Client: The site is on a TonB C-terminal domain-containing protein from a Flavobacteriales bacterium. It mixes acidic side chains with greasy ones, so how does a minibinder satisfy both?

Target: MRALITLSIALSTASALAQRPLLAGEQVVRDSVMAAITRDFAEGLWAEEMATGALKGSAMLEMVIDEKGRCESVRMVESDLSIAWKNVVKDQWFDRRFEFKLAKYHKEKITIELRFPPSGAGSQ

Starting binder: SDEEISKTLGKLMKLKQYLLELRRQGEATPEVRQALAETSQAIKETLAKGLKMQAEQEAAEAAQQ

Co-folded model of the target and the binder:
């Protein structure tokens, strides 16, 4: 089961890179951004840092995504992370180009919550 | 300083994300694996330096009471 899920994620990612789909709507954009964040966790971006206990807590981020799918601004709305990690987590997303685009002259503002470590799959 | 630690850590985490992306795209070469290991080690060292500096400052402040 894990191998099938991992394979599906990899195939979807490859398709997104070859075709940058046009997304419309806050929820669809949020879902796409959350998929990228979930992949970061699954690929171990934060794994060692969480395992040592250095990265622990939560953060609420507000992102503005431009028409090219680039995160042009990030604001830390609320967080209990250490000062060093607040800056790192915020800066991780700044200027990151997601695998989609938006309509010309459109920007999407989304709010997401990150947890270190992530909550279980059944969390609301 | 705290700003220098955070800036260094941020650059290293961005590099780590890029290397993980290369690995995902099929570039899991020995060079990419080595770079990931070195980047992860540099992150650990940067964190340890920052925590040590903070702990020493807090201890000094507590000793002034």
């Amino acid at each position: 089961m894990r191998a099938l899920i991992t394979l599906s994620i990899a195939l979807s990612t490859a398709s997104a890179l070859a075709q940058r789909p046009l997304l419309a709507g806050e929820q669809v954009v949020r879902d796409s951004v959350m998929a990228a964040i979930t992949r970061d966790f699954a690929e171990g971006l934060w794994a060692e840092e969480m395992a040592t206990g250095a990265l622990k807590g939560s953060a609420m981020l507000e992102m503005v995504i431009d028409e090219k799918g680039r995160c042009e601004s990030v604001r830390m709305v609320e967080s209990d992370l250490s000062i060093a990690w607040k800056n790192v987590v915020k800066d991780q997303w700044f200027d990151r180009r997601f695998e989609f685009k938006l309509a010309k002259y459109h920007k999407e503002k989304i709010t997401i919550e990150l947890r270190f470590p992530p909550s279980g799959a059944g969390s609301q | 300083s705290d700003e220098e630690i955070s800036k260094t850590l941020g650059k290293l985490m961005k590099l780590k994300q890029y290397l993980l992306e290369l690995r995902r795209q099929g570039e899991a070469t020995p060079e990419v694996r080595q770079a990931l290991a070195e980047t992860s080690q540099a992150i650990k060292e940067t964190l340890a330096k920052g925590l040590k500096m903070q702990a020493e400052q807090e201890a000094a402040e507590a000793a002034q009471q």

Consultant: Burying nonpolar surface generally helps, while burying an unpaired charge costs. The structures and effects here come from a prediction model, and real binding may differ. Each round is compared with the template, the best design so far.

Client: Binder Q17, in helix 1, rests against target L45 and R96. Is Q17W worth pursuing?

Consultant: Yes, it is predicted to bind better and becomes the template. Tryptophan keeps both contacts and hydrogen-bonds to target D40, so its broad ring and NH probably suit this mixed patch. A salt bridge to target E43 also passes from binder R24 to R23.

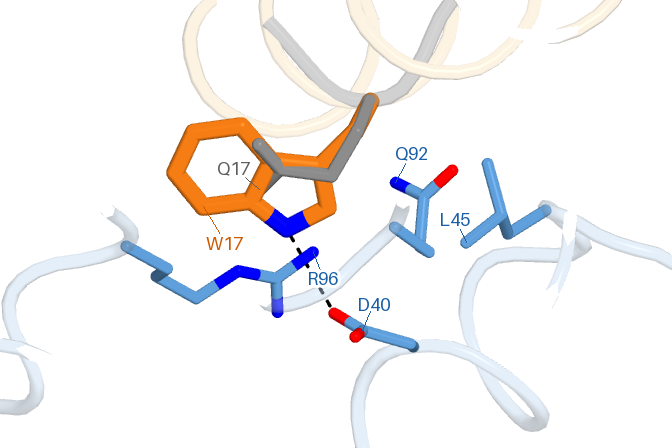
Q17W by target D40, L45 and R96, with the old side chain gray, the new orange and the target blue. Only one of the repeated predictions is pictured each time, with dashes for its possible hydrogen bonds; the discussion ignores those that don't recur across predictions.

Client: In helix 2, I43 touches target E49 and K44 grazes target E48. Does I43M with K44Y improve binding?

Consultant: No, predicted binding is worse. Methionine keeps the contact, tyrosine finds no steady partner, and binder L9 loses target W85. Either mutation could be responsible.

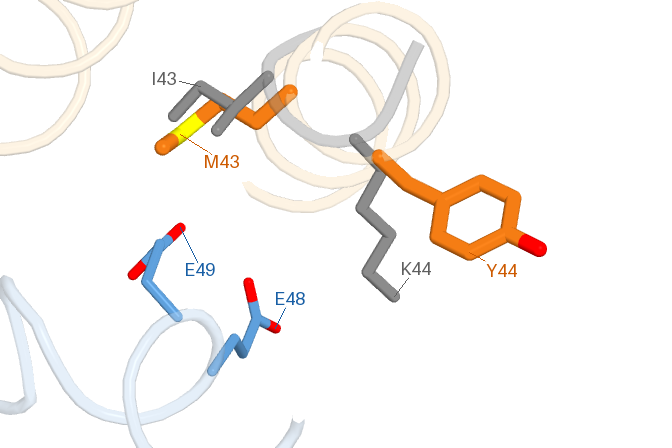
I43M and K44Y with target E48 and E49.

Client: In helix 1, L9 sits against target W85 and V88, and G10 brushes V88. L9Y with G10I: good idea or bad?

Consultant: Bad, by prediction: binding drops sharply. No reliable pose emerges. Added bulk may keep the helix from seating, though the two effects can't be separated.

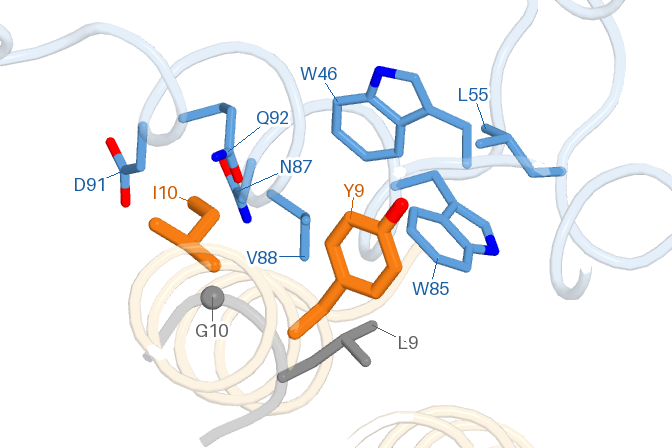
L9Y and G10I overlaid on the earlier pose, near target W85 and V88.

Client: Binder K14 hydrogen-bonds to the backbone of target D91 and F94 and leans on Q92. Will K14L engage more strongly?

Consultant: No, about as strongly in the model, so the template stays. Leucine keeps only the Q92 contact, suggesting those hydrogen bonds add little net benefit.

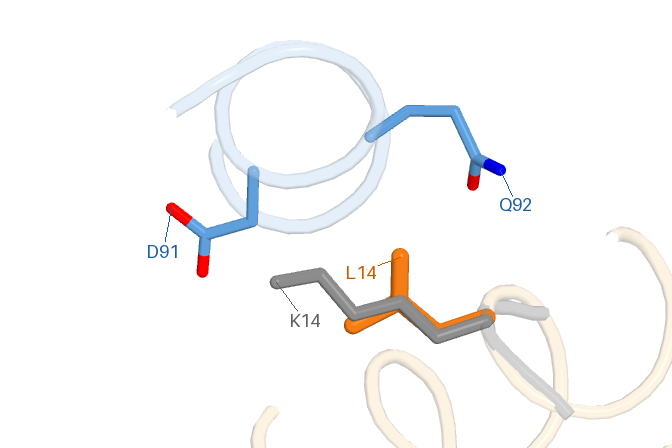
K14L by target D91 and Q92, with the old binder overlaid on the new pose.

Client: Binder K16 lies against target L45, hydrogen-bonds to its backbone and pairs with E49. Suppose we introduce K16Y?

Consultant: Binding is expected to weaken greatly. The model cannot place the binder with confidence. Tyrosine lacks the flexible, positive tip that probably suits this acidic spot.

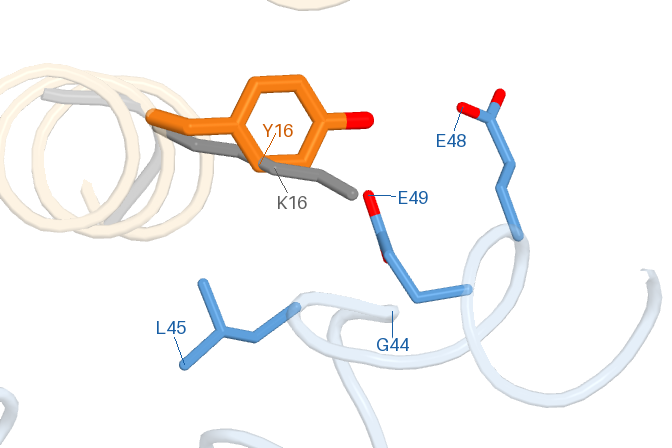
K16Y overlaid on the earlier pose, near target L45, E48 and E49.

Client: Binder L20, a helical turn beyond K16, also touches target L45. Does K16V with L20M reduce affinity?

Consultant: Yes, predicted affinity falls steeply. Again there is no dependable pose. Losing the lysine could explain it, so methionine's own effect is unknown.

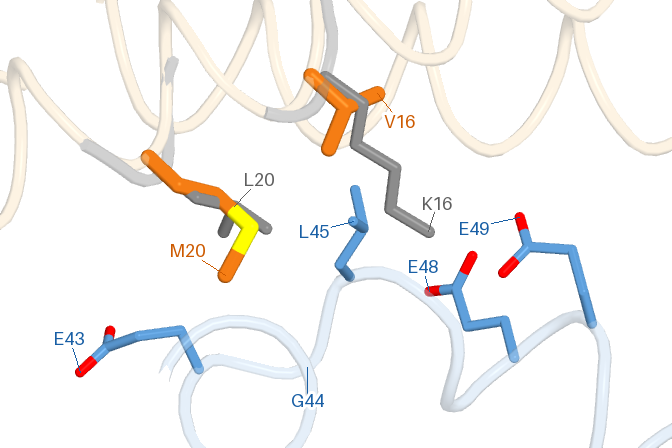
K16V and L20M overlaid on the earlier pose, near target L45 and E49.

Client: Early in helix 1, S6 skims target A84, N87 and V88. Is S6E worth pursuing alongside L20A, which shortens that partner of target L45?

Consultant: No, the pair is predicted to bind far worse. Glutamate hydrogen-bonds to target N87, but alanine loses L45, the pose shifts and binder R23 loses its salt bridge. Lost nonpolar packing is a plausible cause, though not isolated.

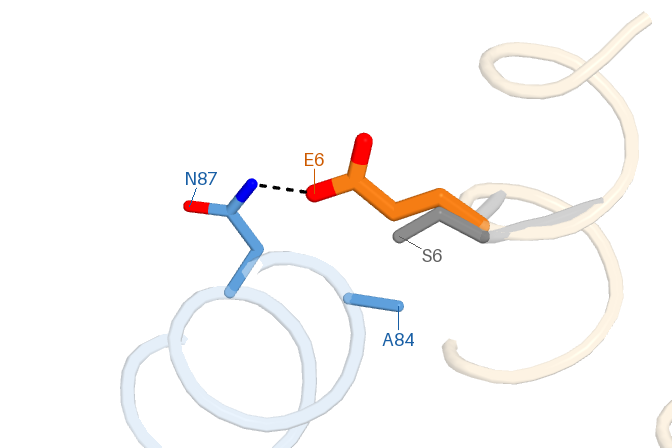
S6E by target A84 and N87, with the old binder overlaid on the new pose.

Client: Binder M13 nestles among target L45, W46, E49 and V88. Does M13E make it bind better?

Consultant: No, computed binding is far worse. No trustworthy pose remains, probably because a negative charge would be buried in a greasy pocket beside another glutamate.

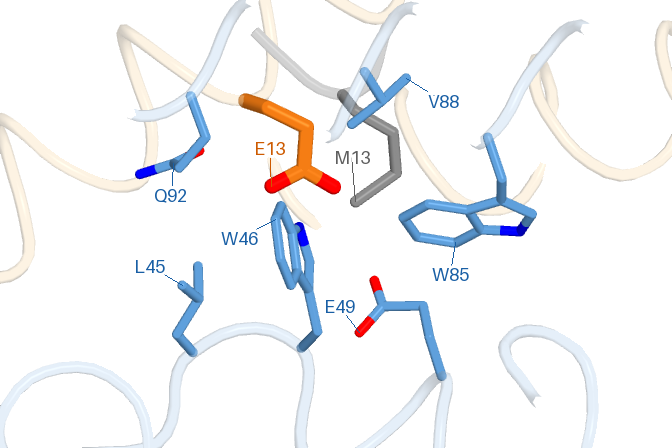
M13E among target L45, W46, E49 and V88.

Client: Binder L20 covers target L45, while R24 touches target E43 and the like-charged R39. L20D with R24E: good idea or bad?

Consultant: Bad, with a large predicted drop. The pose becomes uncertain. Any relief near target R39 may be outweighed by lost packing and two new acids near target E43.

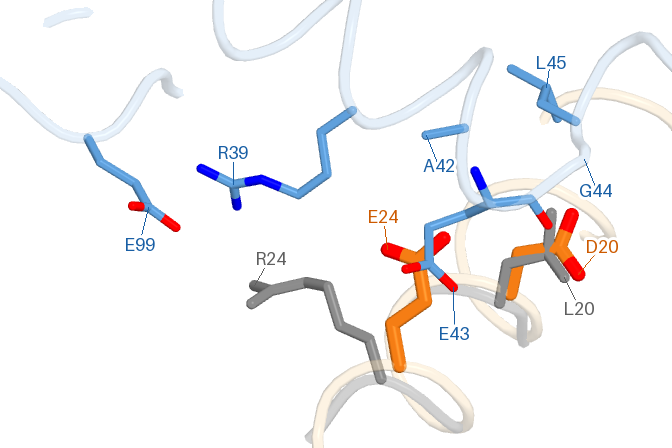
L20D and R24E overlaid on the earlier pose, near target R39, E43 and L45.

Client: Binder R23 holds target E43 by a salt bridge and a backbone hydrogen bond. Will R23P engage more strongly?

Consultant: No, less strongly, the model predicts. Proline makes no steady contact and may also distort helix 1.

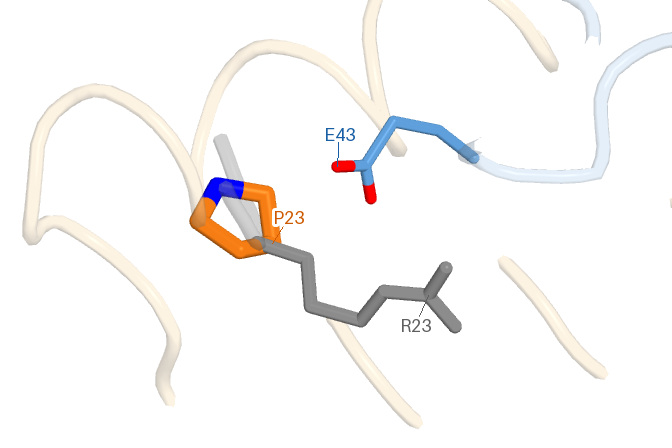
R23P with target E43.

Client: Suppose we introduce L9F alone, where binder leucine meets target W85 and V88?

Consultant: Predicted binding weakens greatly. Phenylalanine keeps both contacts, but binder M13 loses target E49. The ring may disturb the neighboring fit, though the contacts hardly explain so large a loss.

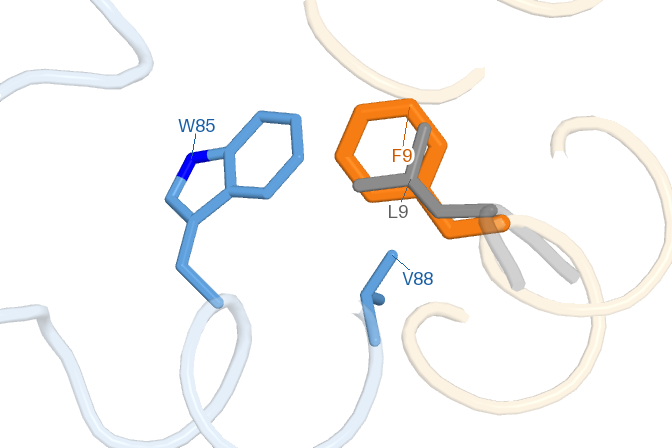
L9F by target W85 and V88, with the old binder overlaid on the new pose.

Client: Binder E27, in a loop, has no steady partner, and S40 in helix 2 only grazes target E48. Does E27Q with S40K reduce affinity?

Consultant: No, it raises predicted affinity, and both mutations join the template. Binder K40 and K16 now form salt bridges with target E48, while Q27 brushes target L11. A more positive binder probably suits this acidic surface, and both mutations move it that way.

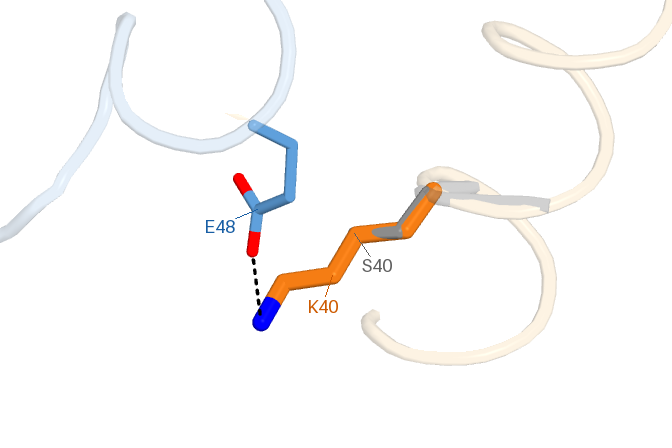
S40K by target E48, with the old binder overlaid on the new pose.

Client: Binder S6 now touches target A84 and hydrogen-bonds to its backbone, and L47 in helix 2 rests on target W85. Is S6W with L47T worth pursuing?

Consultant: Not for binding, which is predicted to be about unchanged, so neither is kept. The pose shifts, tryptophan touches target A84 without the hydrogen bond, and threonine skims target A54 and W85. These positions may be tolerant, or the effects may cancel.

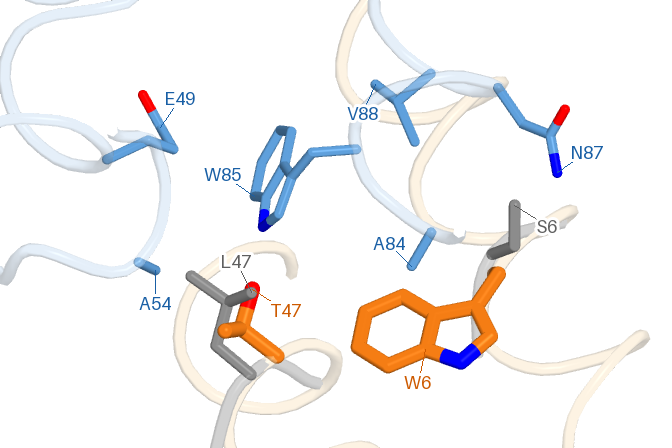
S6W and L47T near target A54, A84 and W85.

Client: Binder K40 lies along target E48 and pairs with its charge. Does K40F improve binding?

Consultant: No, modelled binding is worse. Phenylalanine keeps the packing but loses the salt bridge, suggesting that charge matters here.

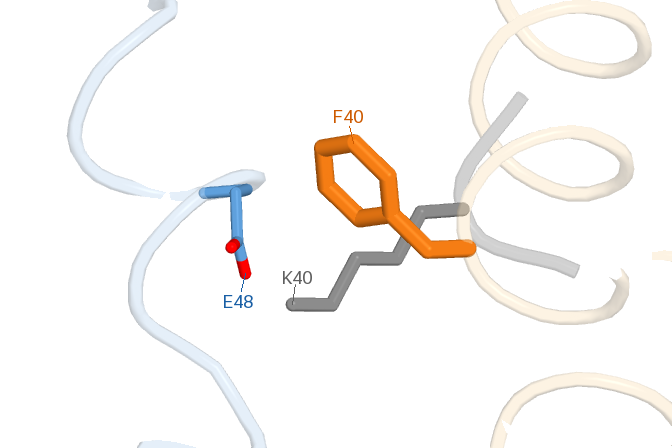
K40F with target E48.

Client: Binder I43 sits against target E49. I43Y: good idea or bad?

Consultant: Bad, as predicted binding drops a long way. No convincing pose appears, perhaps because the ring is too bulky for this space.

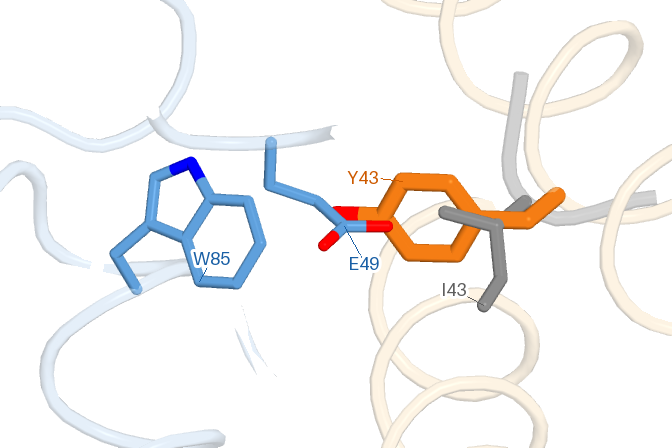
I43Y overlaid on the earlier pose, near target E49 and W85.

Client: Binder K14 still reaches target Q92 and the backbone of D91 and F94. Will K14R engage more strongly?

Consultant: No, about as strongly by prediction, and lysine stays. Arginine keeps the hydrogen bonds but loses the Q92 packing, the reverse of leucine. The position seems forgiving.

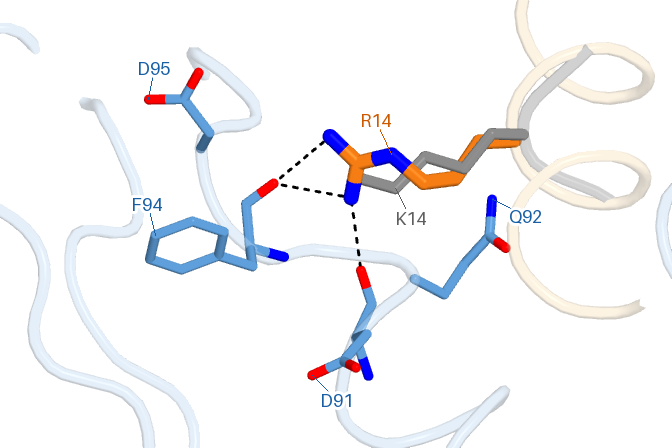
K14R near target D91, Q92 and F94.

Client: Suppose we put L9F into the current template, where leucine still meets target W85 and V88?

Consultant: Binding is expected to weaken. Both contacts persist, but binder S6 loses its packing against target A84. Again, the ring may unsettle its neighbors.

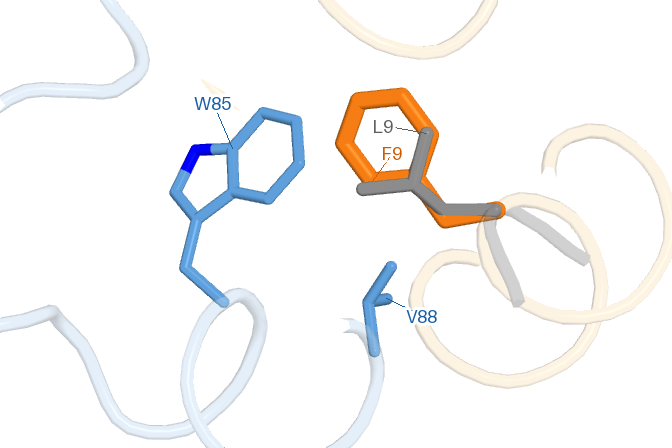
L9F with target W85 and V88.

Client: Does L20R alone, replacing that leucine against target L45, reduce affinity?

Consultant: Yes, it greatly reduces predicted affinity. Arginine still touches target L45 and hydrogen-bonds to the backbone of E43, but binder R23 and R24 both lose hold of that glutamate. It seems to displace useful neighbors.

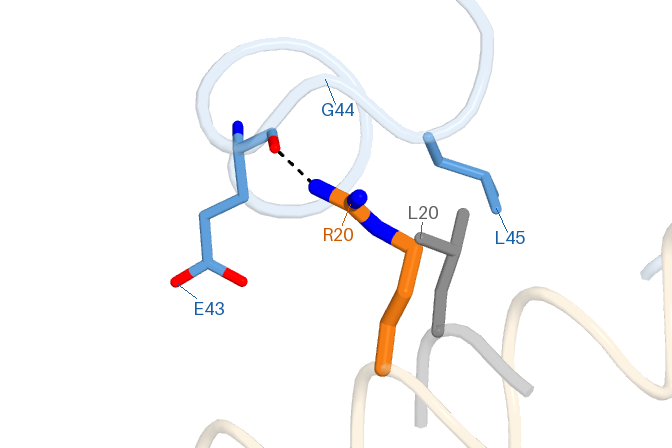
L20R near target E43, G44 and L45.

Client: Which design comes out best, and what does this target want?

Consultant: The template carrying Q17W, E27Q and S40K, predicted to bind far better than the start.

Final binder: SDEEISKTLGKLMKLKWYLLELRRQGQATPEVRQALAETKQAIKETLAKGLKMQAEQEAAEAAQQ

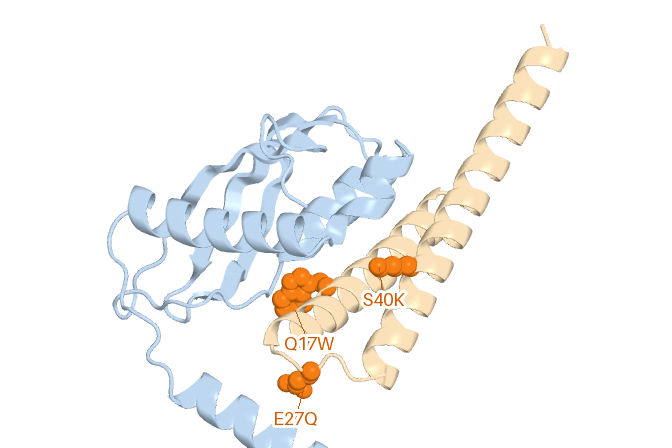
The final complex, with the target pale blue, the binder pale orange and the changed side chains as orange spheres.

Consultant: The predictions favor a closely fitted nonpolar core, mostly on helix 1: binder L9 against target W85 and V88, M13 among target L45, W46 and V88, and L20 on target L45. Binder W17 adds a large ring that also hydrogen-bonds to target D40, and I43 supplies an aliphatic contact with target E49.

Around that core they favor positive side chains: binder K16 for target E48 and E49, K40 for target E48, and R23 for target E43. Binder position 14 accepts lysine, arginine or leucine.

They disfavor charge at binder positions 13 and 20, aromatic rings at 9, 16, 40 and 43, and proline at 23. A new hydrogen bond is unlikely to pay if it costs the surrounding contacts.